The binder covered a largely helical surface of VqsM, an HTH-type transcriptional regulator from Pseudomonas aeruginosa, where aromatic and aliphatic side chains lie among polar and charged ones.

Target sequence: KILHTLYVKLFNRDIANVDVKPRENYEVEIHISVNFKPEWNDASRQFHVNVIASATYKLIMDLLGNDFPISALTVPVHGADKTIYEGFFSLPVKHEGSDIIFSFPAHQLNRTLATANPAVFQSALNMAGESFNALLEVEMGGLRQRIELFLESIPDQYPSLVTTANYLCMNERTVRRRLADEGCTYRQIVDKARKERAIALLLNSSIPVDRISDILGYSETASFRHAFRRWTGQSTTEFRNSFH

Starting binder, a 68-residue minibinder: MSDFEIAFFFEGLTKEEALEIAKKEYPDLYEEYGLEELAKSKSPEAIALFYVVLMVFSYRKYGEKLKQ

Predicted structure:
């Protein structure tokens, strides 16, 4: 399922799933299942629900028309003041269940908008969910996260800061400044990527250490061994043996 | 709970007002994702992407309260 795959790529988190369900009473329901993480407190849970619900409402209005008659909203927030949501959306709100649900009459889908076909409407909502999770990962993680995602897309290549800045359509100085504001450097990001790759190769393969050094872009194996000890406190041999 | 009232980013805003806020406060999002072009499009995909970018704007603007 496309939304599930996207959520796994967003730090192994399932944040939301979107489904459009026709009902017997000529109603259509848009179900957004918010997969709350155990570590989220009530404030975090409500923030996610509020952002997703409000953005979905505006998306529906823009896709189907500003006068589209949404019948009801359901929110999975139990302690919230009912009048807050009714005030924001100007519609009846139920506080129950585990999903955000927008309900509206099915015949409204035959209006002039591009989403008159339920399959096209579902496709647009699915794409929005995938794009939201991908963009949220990049933008909430900051520049460090954007660089980490870039490095993952080109495995075993570790370009210079200039090359990476050009890929990001950013000035090298701006990249340095924003990373410093985030408390890191480009070298630290590359070292982390090399460390994680080195650990994976040591544990999940029998590739000789000198070949691992070549894969990680070191000109000499001794340089890699020194870096690995610096990163982990152990030699490559000690590390591989400690997990077997 | 009042912090989550702030997350109702789209309440009371027109599309044009949201564009002006994004342009002024987050010019990188405005320019990187082509928000003005997305806002003009009638393509369902472009409409969806426009609101996705604005959701990310809400997280950037208010998401620091989630990090404490």
């Amino acid at each position: 399922k496309i939304l599930h795959t996207l959520y796994v790529k967003l730090f192994n988190r399932d944040i939301a799933n979107v489904d459009v369900k026709p009902r017997e009473n000529y109603e259509v329901e848009i179900h957004i299942s918010v997969n709350f993480k155990p570590e989220w407190n009530d404030a975090s849970r409500q923030f996610h629900v509020n952002v997703i619900a409000s953005a979905t409402y505006k998306l529906i209005m823009d896709l189907l028309g500003n006068d589209f008659p949404i019948s009801a909203l359901t929110v999975p927030v139990h302690g919230a003041d009912k009048t807050i949501y009714e005030g924001f959306f100007s519609l009846p709100v139920k506080h129950e269940g585990s999903d955000i649900i927008f309900s509206f009459p099915a015949h409204q889908l035959n209006r002039t908008l591009a989403t008159a076909n339920p399959a096209v409407f579902q496709s647009a909502l699915n794409m929005a969910g995938e794009s939201f999770n991908a963009l949220l990962e990049v933008e909430m993680g900051g520049l460090r996260q954007r660089i980490e995602l870039f490095l993952e897309s080109i495995p075993d290549q570790y370009p210079s800061l200039v090359t990476t800045a050009n890929y990001l359509c950013m000035n090298e100085r701006t990249v340095r400044r924003r990373l410093a504001d985030e408390g890191c450097t480009y070298r630290q990001i590359v070292d982390k990527a090399r460390k994680e790759r080195a650990i994976a190769l040591l544990l999940n393969s029998s590739i000789p250490v000198d070949r691992i050094s070549d894969i990680l872009g070191y000109s000499e194996t001794a340089s890699f061994r020194h870096a690995f000890r610096r990163w982990t406190g152990q030699s490559t041999t000690e590390f591989r043996n400690s997990f077997h | 709970m009042s912090d989550f009232e702030i997350a109702f980013f789209f309440e009371g805003l027109t599309k044009e007002e949201a564009l002006e806020i994004a342009k002024k406060e987050y010019p990188d999002l405005y320019e990187e994702y082509g928000l003005e072009e997305l806002a003009k499009s009638k393509s369902p995909e472009a409409i969806a992407l426009f609101y996705v970018v604005l959701m990310v704007f809400s997280y950037r603007k208010y998401g620091e309260k989630l990090k404490q």

Every structure and effect on binding described here came from computation, not from experiment. Each round made one or more replacements in the working design, the best so far, and was compared with it. The starting binder had no reliable placement on the target.

In round 1, F8H was predicted to impair binding. It put a smaller, more polar ring in the binder's first helix, but neither version docked convincingly, so no contact could explain the result.

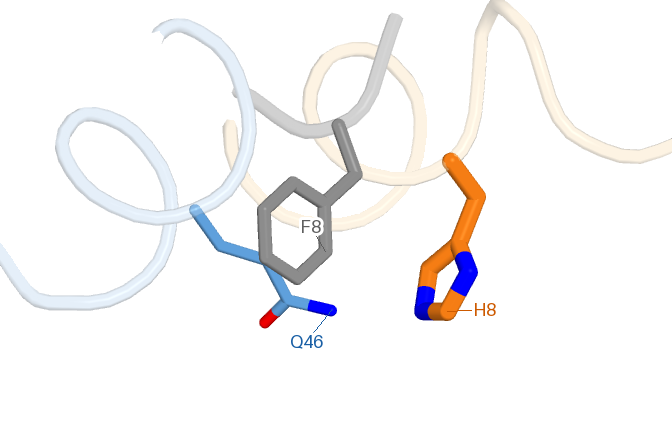
F8H near target Q46, with the old binder overlaid on the new pose, the old side chain gray, the new one orange and the target blue. Dashes in these pictures mark polar contacts in a single prediction; the text counts only contacts that most of the models share.

Round 2, F8S+Y59E, scored below the working design. The pair traded aromatic rings in binder helices 1 and 5 for a small hydroxyl and a carboxylate. The pose stayed uncertain, and the two effects could not be separated.

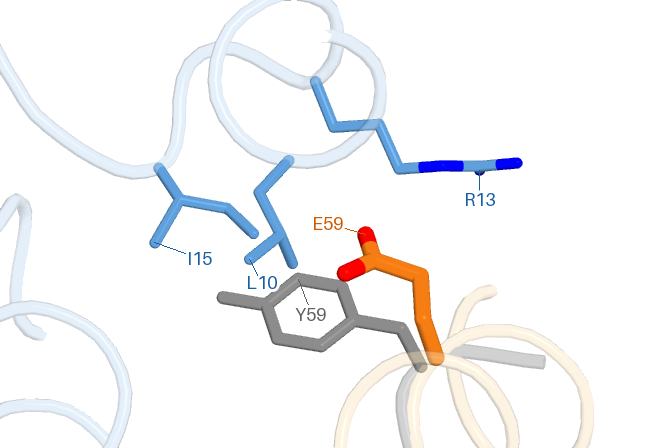
Y59E with target L10, R13 and I15, the old binder overlaid on the new pose.

With I47N+L66S in round 3, predicted affinity decreased. Both replacements made nonpolar positions in helix 5 polar, leaving less greasy surface to bury, though without a settled pose that explanation was only a guess.

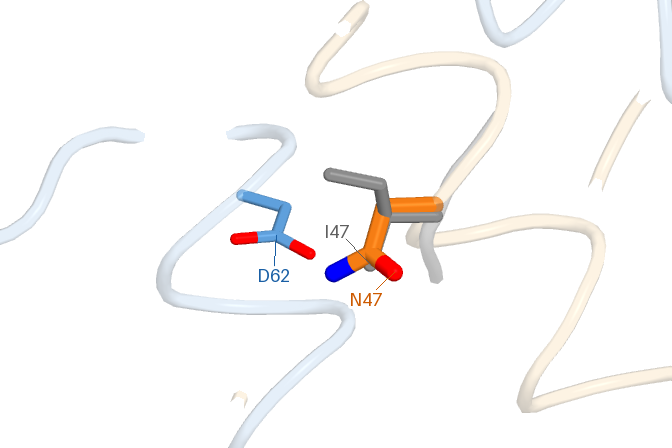
I47N near target D62, the old binder overlaid on the new pose.

Round 4 tried I47E+Y51F, which was predicted to be harmful. Helix 5 gained a negative charge and lost a tyrosine hydroxyl, and the binder still found no dependable position.

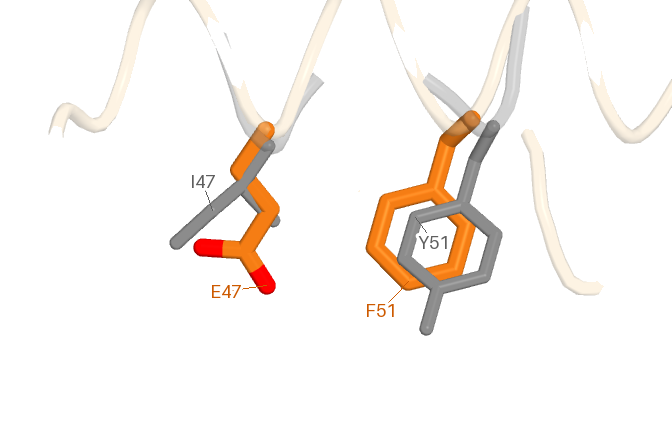
I47E+Y51F, the old binder overlaid on the new pose, with no target residue near enough to draw.

E32V+R60N, in round 5, scored below the working design. It removed an acid from helix 3 and a base from helix 5. Valine and asparagine both favor helices less than the residues they replaced, a possible cost that the unresolved interface could not confirm.

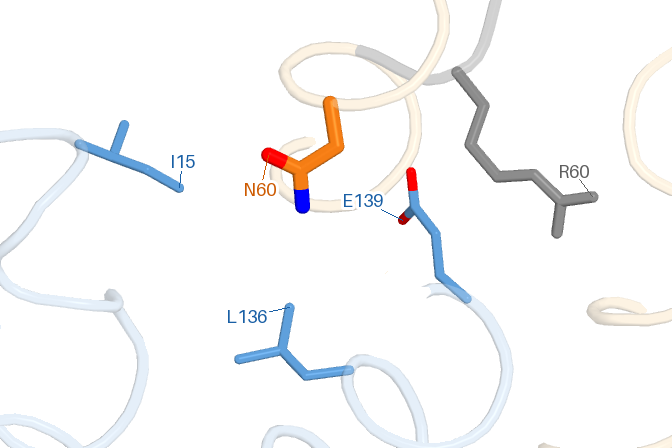
R60N with target I15, L136 and E139, the old binder overlaid on the new pose.

Round 6 made Y59H alone, and predicted affinity fell. Histidine kept a ring at this helix 5 position but offered less reach and less nonpolar surface. Its partners on the target remained uncertain.

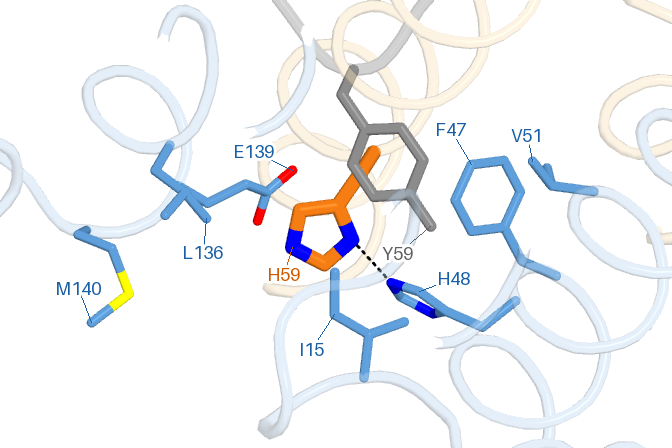
Y59H among target residues including F47, H48, V51 and L136.

In round 7, Y33N+I47V was predicted to impair binding. It shortened side chains in helices 3 and 5, again without a trustworthy pose. Asparagine, glutamate and valine had now all fared worse at binder position 47, but always alongside another replacement.

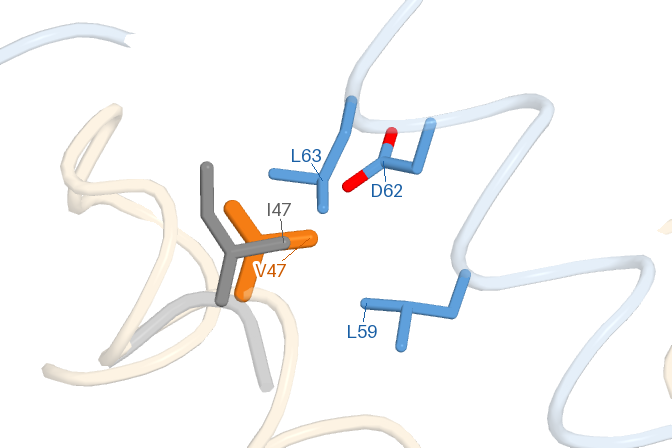
I47V with target L59, D62 and L63, the old binder overlaid on the new pose.

L66E, in round 8, was predicted to be harmful. It placed an acid near the binder's C-terminus, with no reliable contacts to show why that mattered. The starting sequence remained the working design.

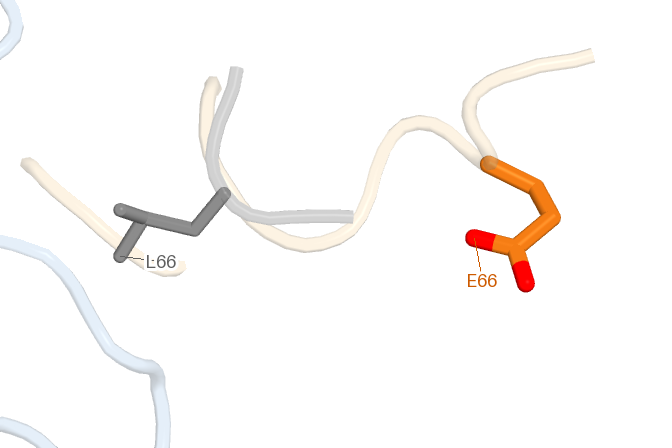
L66E, the old binder overlaid on the new pose, with no target residue within drawing range.

Round 9 brought K15H+L49Q, which was predicted to improve binding. The binder now adopted a credible pose: its H15, in helix 2, formed a hydrogen bond with target D62, and its Q49, in helix 5, formed one with target S131. Such directional bonds may have helped fix the binder's position, although neither replacement could be credited alone. Both were carried forward.

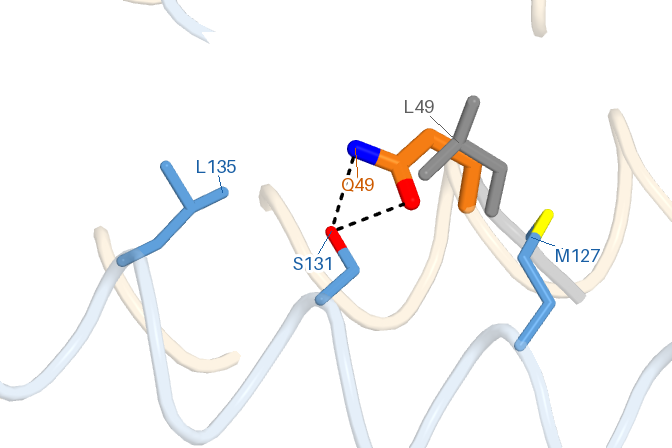
L49Q with target M127, S131 and L135.

In round 10, Y51R+S58D scored far below the new working design. Binder Y51 had lain against target K58, L59 and D62 and hydrogen-bonded to D62, while binder S58 had rested on target V51. With the replacements, the pose became unreliable. Arginine might seem a good partner for D62, but it would also bring positive charge near K58, and aspartate would put a charge against a nonpolar valine. Either could have been responsible.

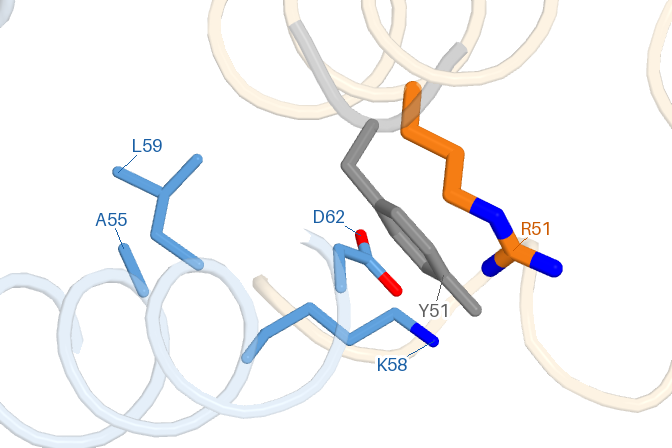
Y51R with target A55, K58, L59 and D62.

Predicted affinity decreased with Q49K in round 11. The glutamine's hydrogen bond to target S131 disappeared, and lysine found no steady partner. Binder V56 gained contact with target F132, yet the design still lost ground. A neutral amide, able both to donate and to accept hydrogen bonds, seemed to suit this site better than a flexible cation.

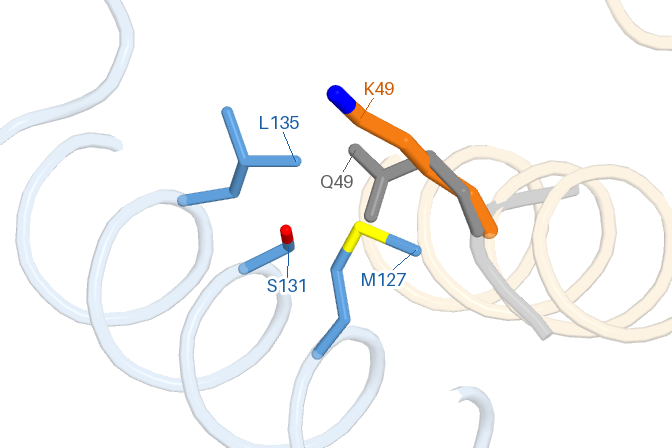
Q49K with target M127, S131 and L135.

Round 12, F4Q+V52N, was predicted to impair binding severely. Binder F4 had nestled against target N50, I84, Y85 and F88, and binder V52 against target A128, S131 and F132. The variant no longer docked with any certainty. Amides are costly to strip of water, so they probably made poor substitutes on these largely nonpolar patches, though the share of each was unknown.

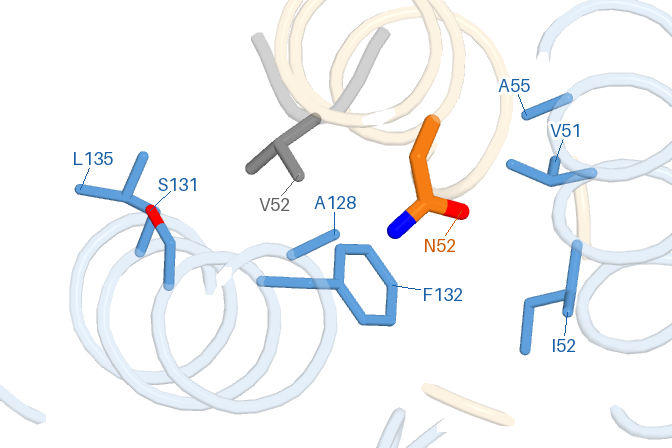
V52N with target residues including A128, S131 and F132, the variant overlaid on the earlier design's pose.

With E11Q in round 13, predicted affinity increased sharply. The glutamate in helix 1 had only grazed target K58 and F88, and the glutamine only grazed S54 and K58, so its own contacts explained little. The notable changes lay elsewhere. Binder A7 settled onto target V51, and binder Y62 formed hydrogen bonds with target S44, including its backbone, while binder L66 left target S44 and F47. Removing a charge from the interface edge may have let the binder seat differently. E11Q joined the working design.

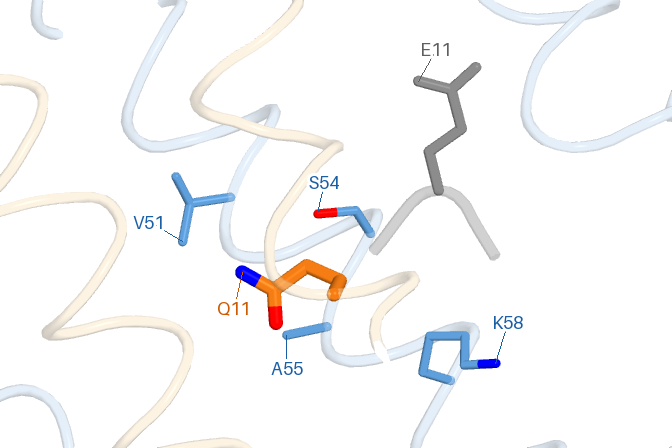
E11Q with target V51, S54, A55 and K58, the old binder overlaid on the new pose.

E32L, in round 14, was predicted to be harmless, scoring about level with the working design. Binder E32 had touched target T174 and formed salt bridges with R177 and R178, whereas leucine made no lasting contact. The hydrogen bond from binder Y33 to target E139 also went, as did a close approach between two positive residues, binder R60 and target R178. Relief of that repulsion may have offset the losses, or the salt bridges may have been worth little in competition with water. E32 was kept.

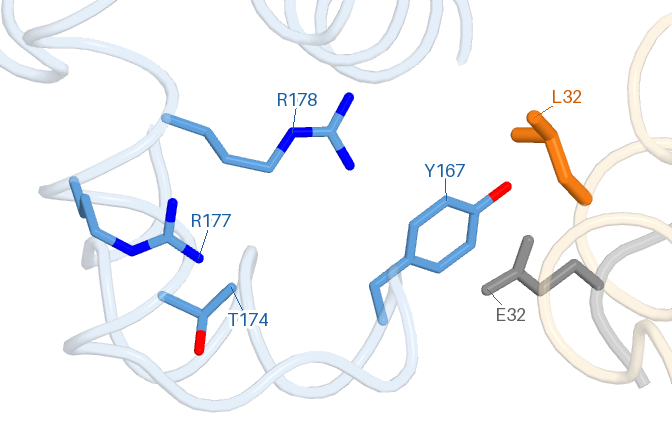
E32L with target Y167, T174, R177 and R178.

Round 15 combined H15K+E45I and was predicted to be harmful. Binder H15, by now only brushing target D62, became a lysine that formed a salt bridge with it. Isoleucine leaned on target M127, which binder E45 had scarcely reached, and the backbone of binder L13 gained a hydrogen bond to target K58. Against these gains, binder Y33 lost its bond to target E139. The contacts did not readily explain the decline, a reminder that adding interactions need not improve a design.

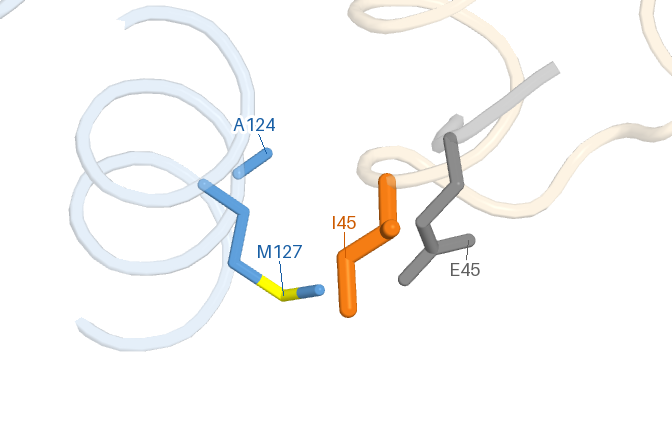
E45I with target A124 and M127.

F8N+V56I, in round 16, scored far below the working design. Binder F8 had spanned target N50, S54, F88 and F89, but asparagine reached only F88. At binder position 56, isoleucine added target F132 and L136 to valine's contacts with L135 and E139. Meanwhile binder I6 left target F47, and binder Y62 lost its hydrogen bonds to target S44 as binder L66 moved back there. Losing the aromatic ring was a plausible cause, consistent with the earlier histidine and serine variants, but the bulkier isoleucine could also have nudged the binder out of place.

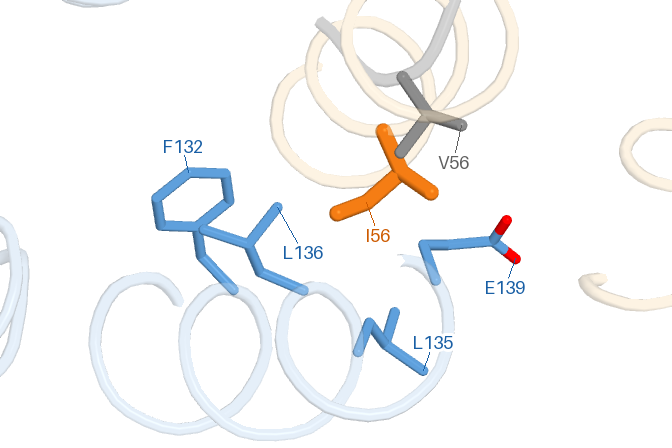
V56I with target F132, L135, L136 and E139.

Round 17 tested Y59E on its own, and predicted affinity dropped steeply. Binder Y59 had sat among target F47, H48, V51, F132 and L136, hydrogen-bonding to H48. With glutamate, no dependable pose remained. The tyrosine apparently supplied both a broad ring for a mostly nonpolar pocket and a polar tip for the histidine. A carboxylate would be hard to bury there, and the smaller ring tried in round 6 may have filled the space poorly.

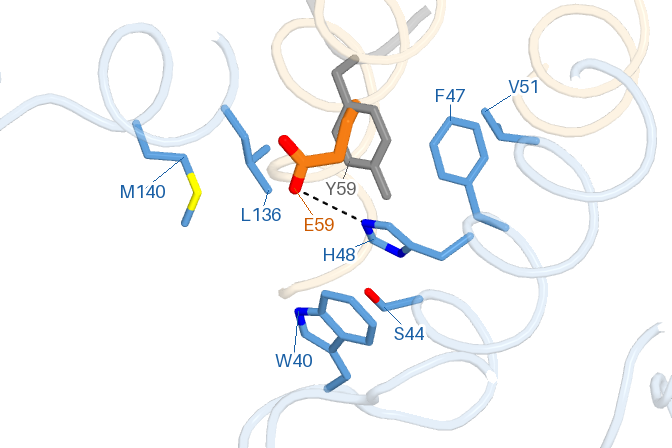
Y59E among target residues including F47, H48, V51 and L136.

In round 18, L29F was predicted to be very harmful. Binder L29, in helix 3, had made only glancing contact with target E139, and phenylalanine made no steady contact at all. Farther away, binder Y62 lost both its packing and its hydrogen bonds with target S44, where binder L66 returned. The larger ring may have disturbed the binder's own helix packing, passing the change along to the interface.

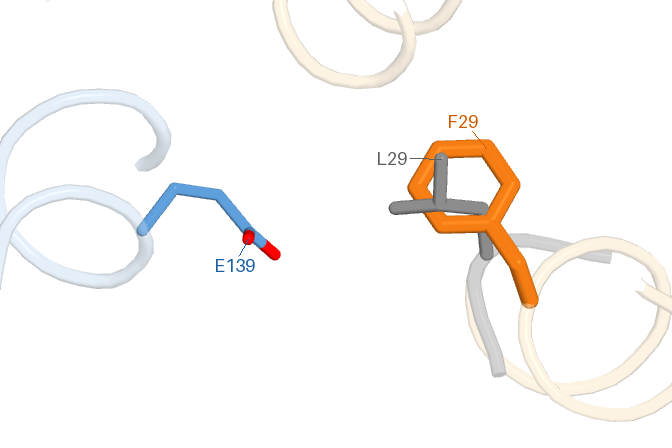
L29F near target E139.

The best design overall was the one from round 13, carrying E11Q+K15H+L49Q. It scored far above the start and had a confidently predicted interface.

Final sequence: MSDFEIAFFFQGLTHEEALEIAKKEYPDLYEEYGLEELAKSKSPEAIAQFYVVLMVFSYRKYGEKLKQ

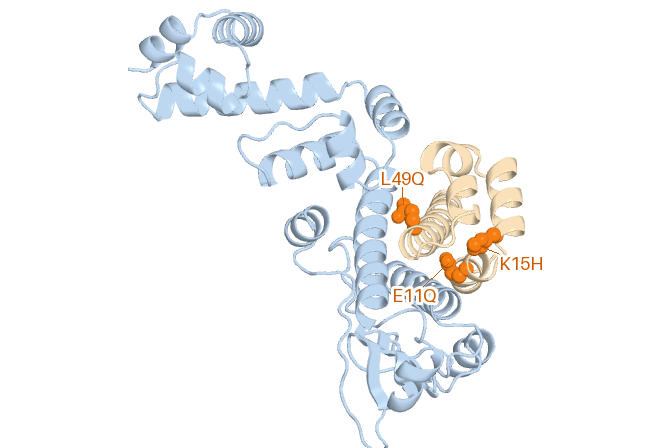
The whole final complex, with the target pale blue, the binder pale orange and the side chains that differ from the start as orange spheres.

For this target, the predictions favored a nonpolar core with well-placed hydrogen bonds. Binder helix 5 carried much of it: tyrosine at 59 in the pocket around target F47, H48 and F132, tyrosine at 51 against target K58, L59 and D62, and the compact, nonpolar V52 and M55 on target F132. In helix 1, binder F4 covered target I84 and Y85, and binder F8 covered target F88 and F89. Of these core positions, only 59 was changed alone in a confidently docked design.

Around that core, the predictions preferred glutamine to glutamate at binder position 11, and glutamine to lysine at 49, facing target S131. Hydrogen bonds from binder Y62 to target S44 appeared with the largest late gain and vanished in two large declines, so they seemed worth preserving, whereas the salt bridges of binder E32 appeared dispensable. The changes to avoid were charged or small polar side chains in the core, extra bulk at binder position 29, and new peripheral contacts gained at the expense of the existing fit.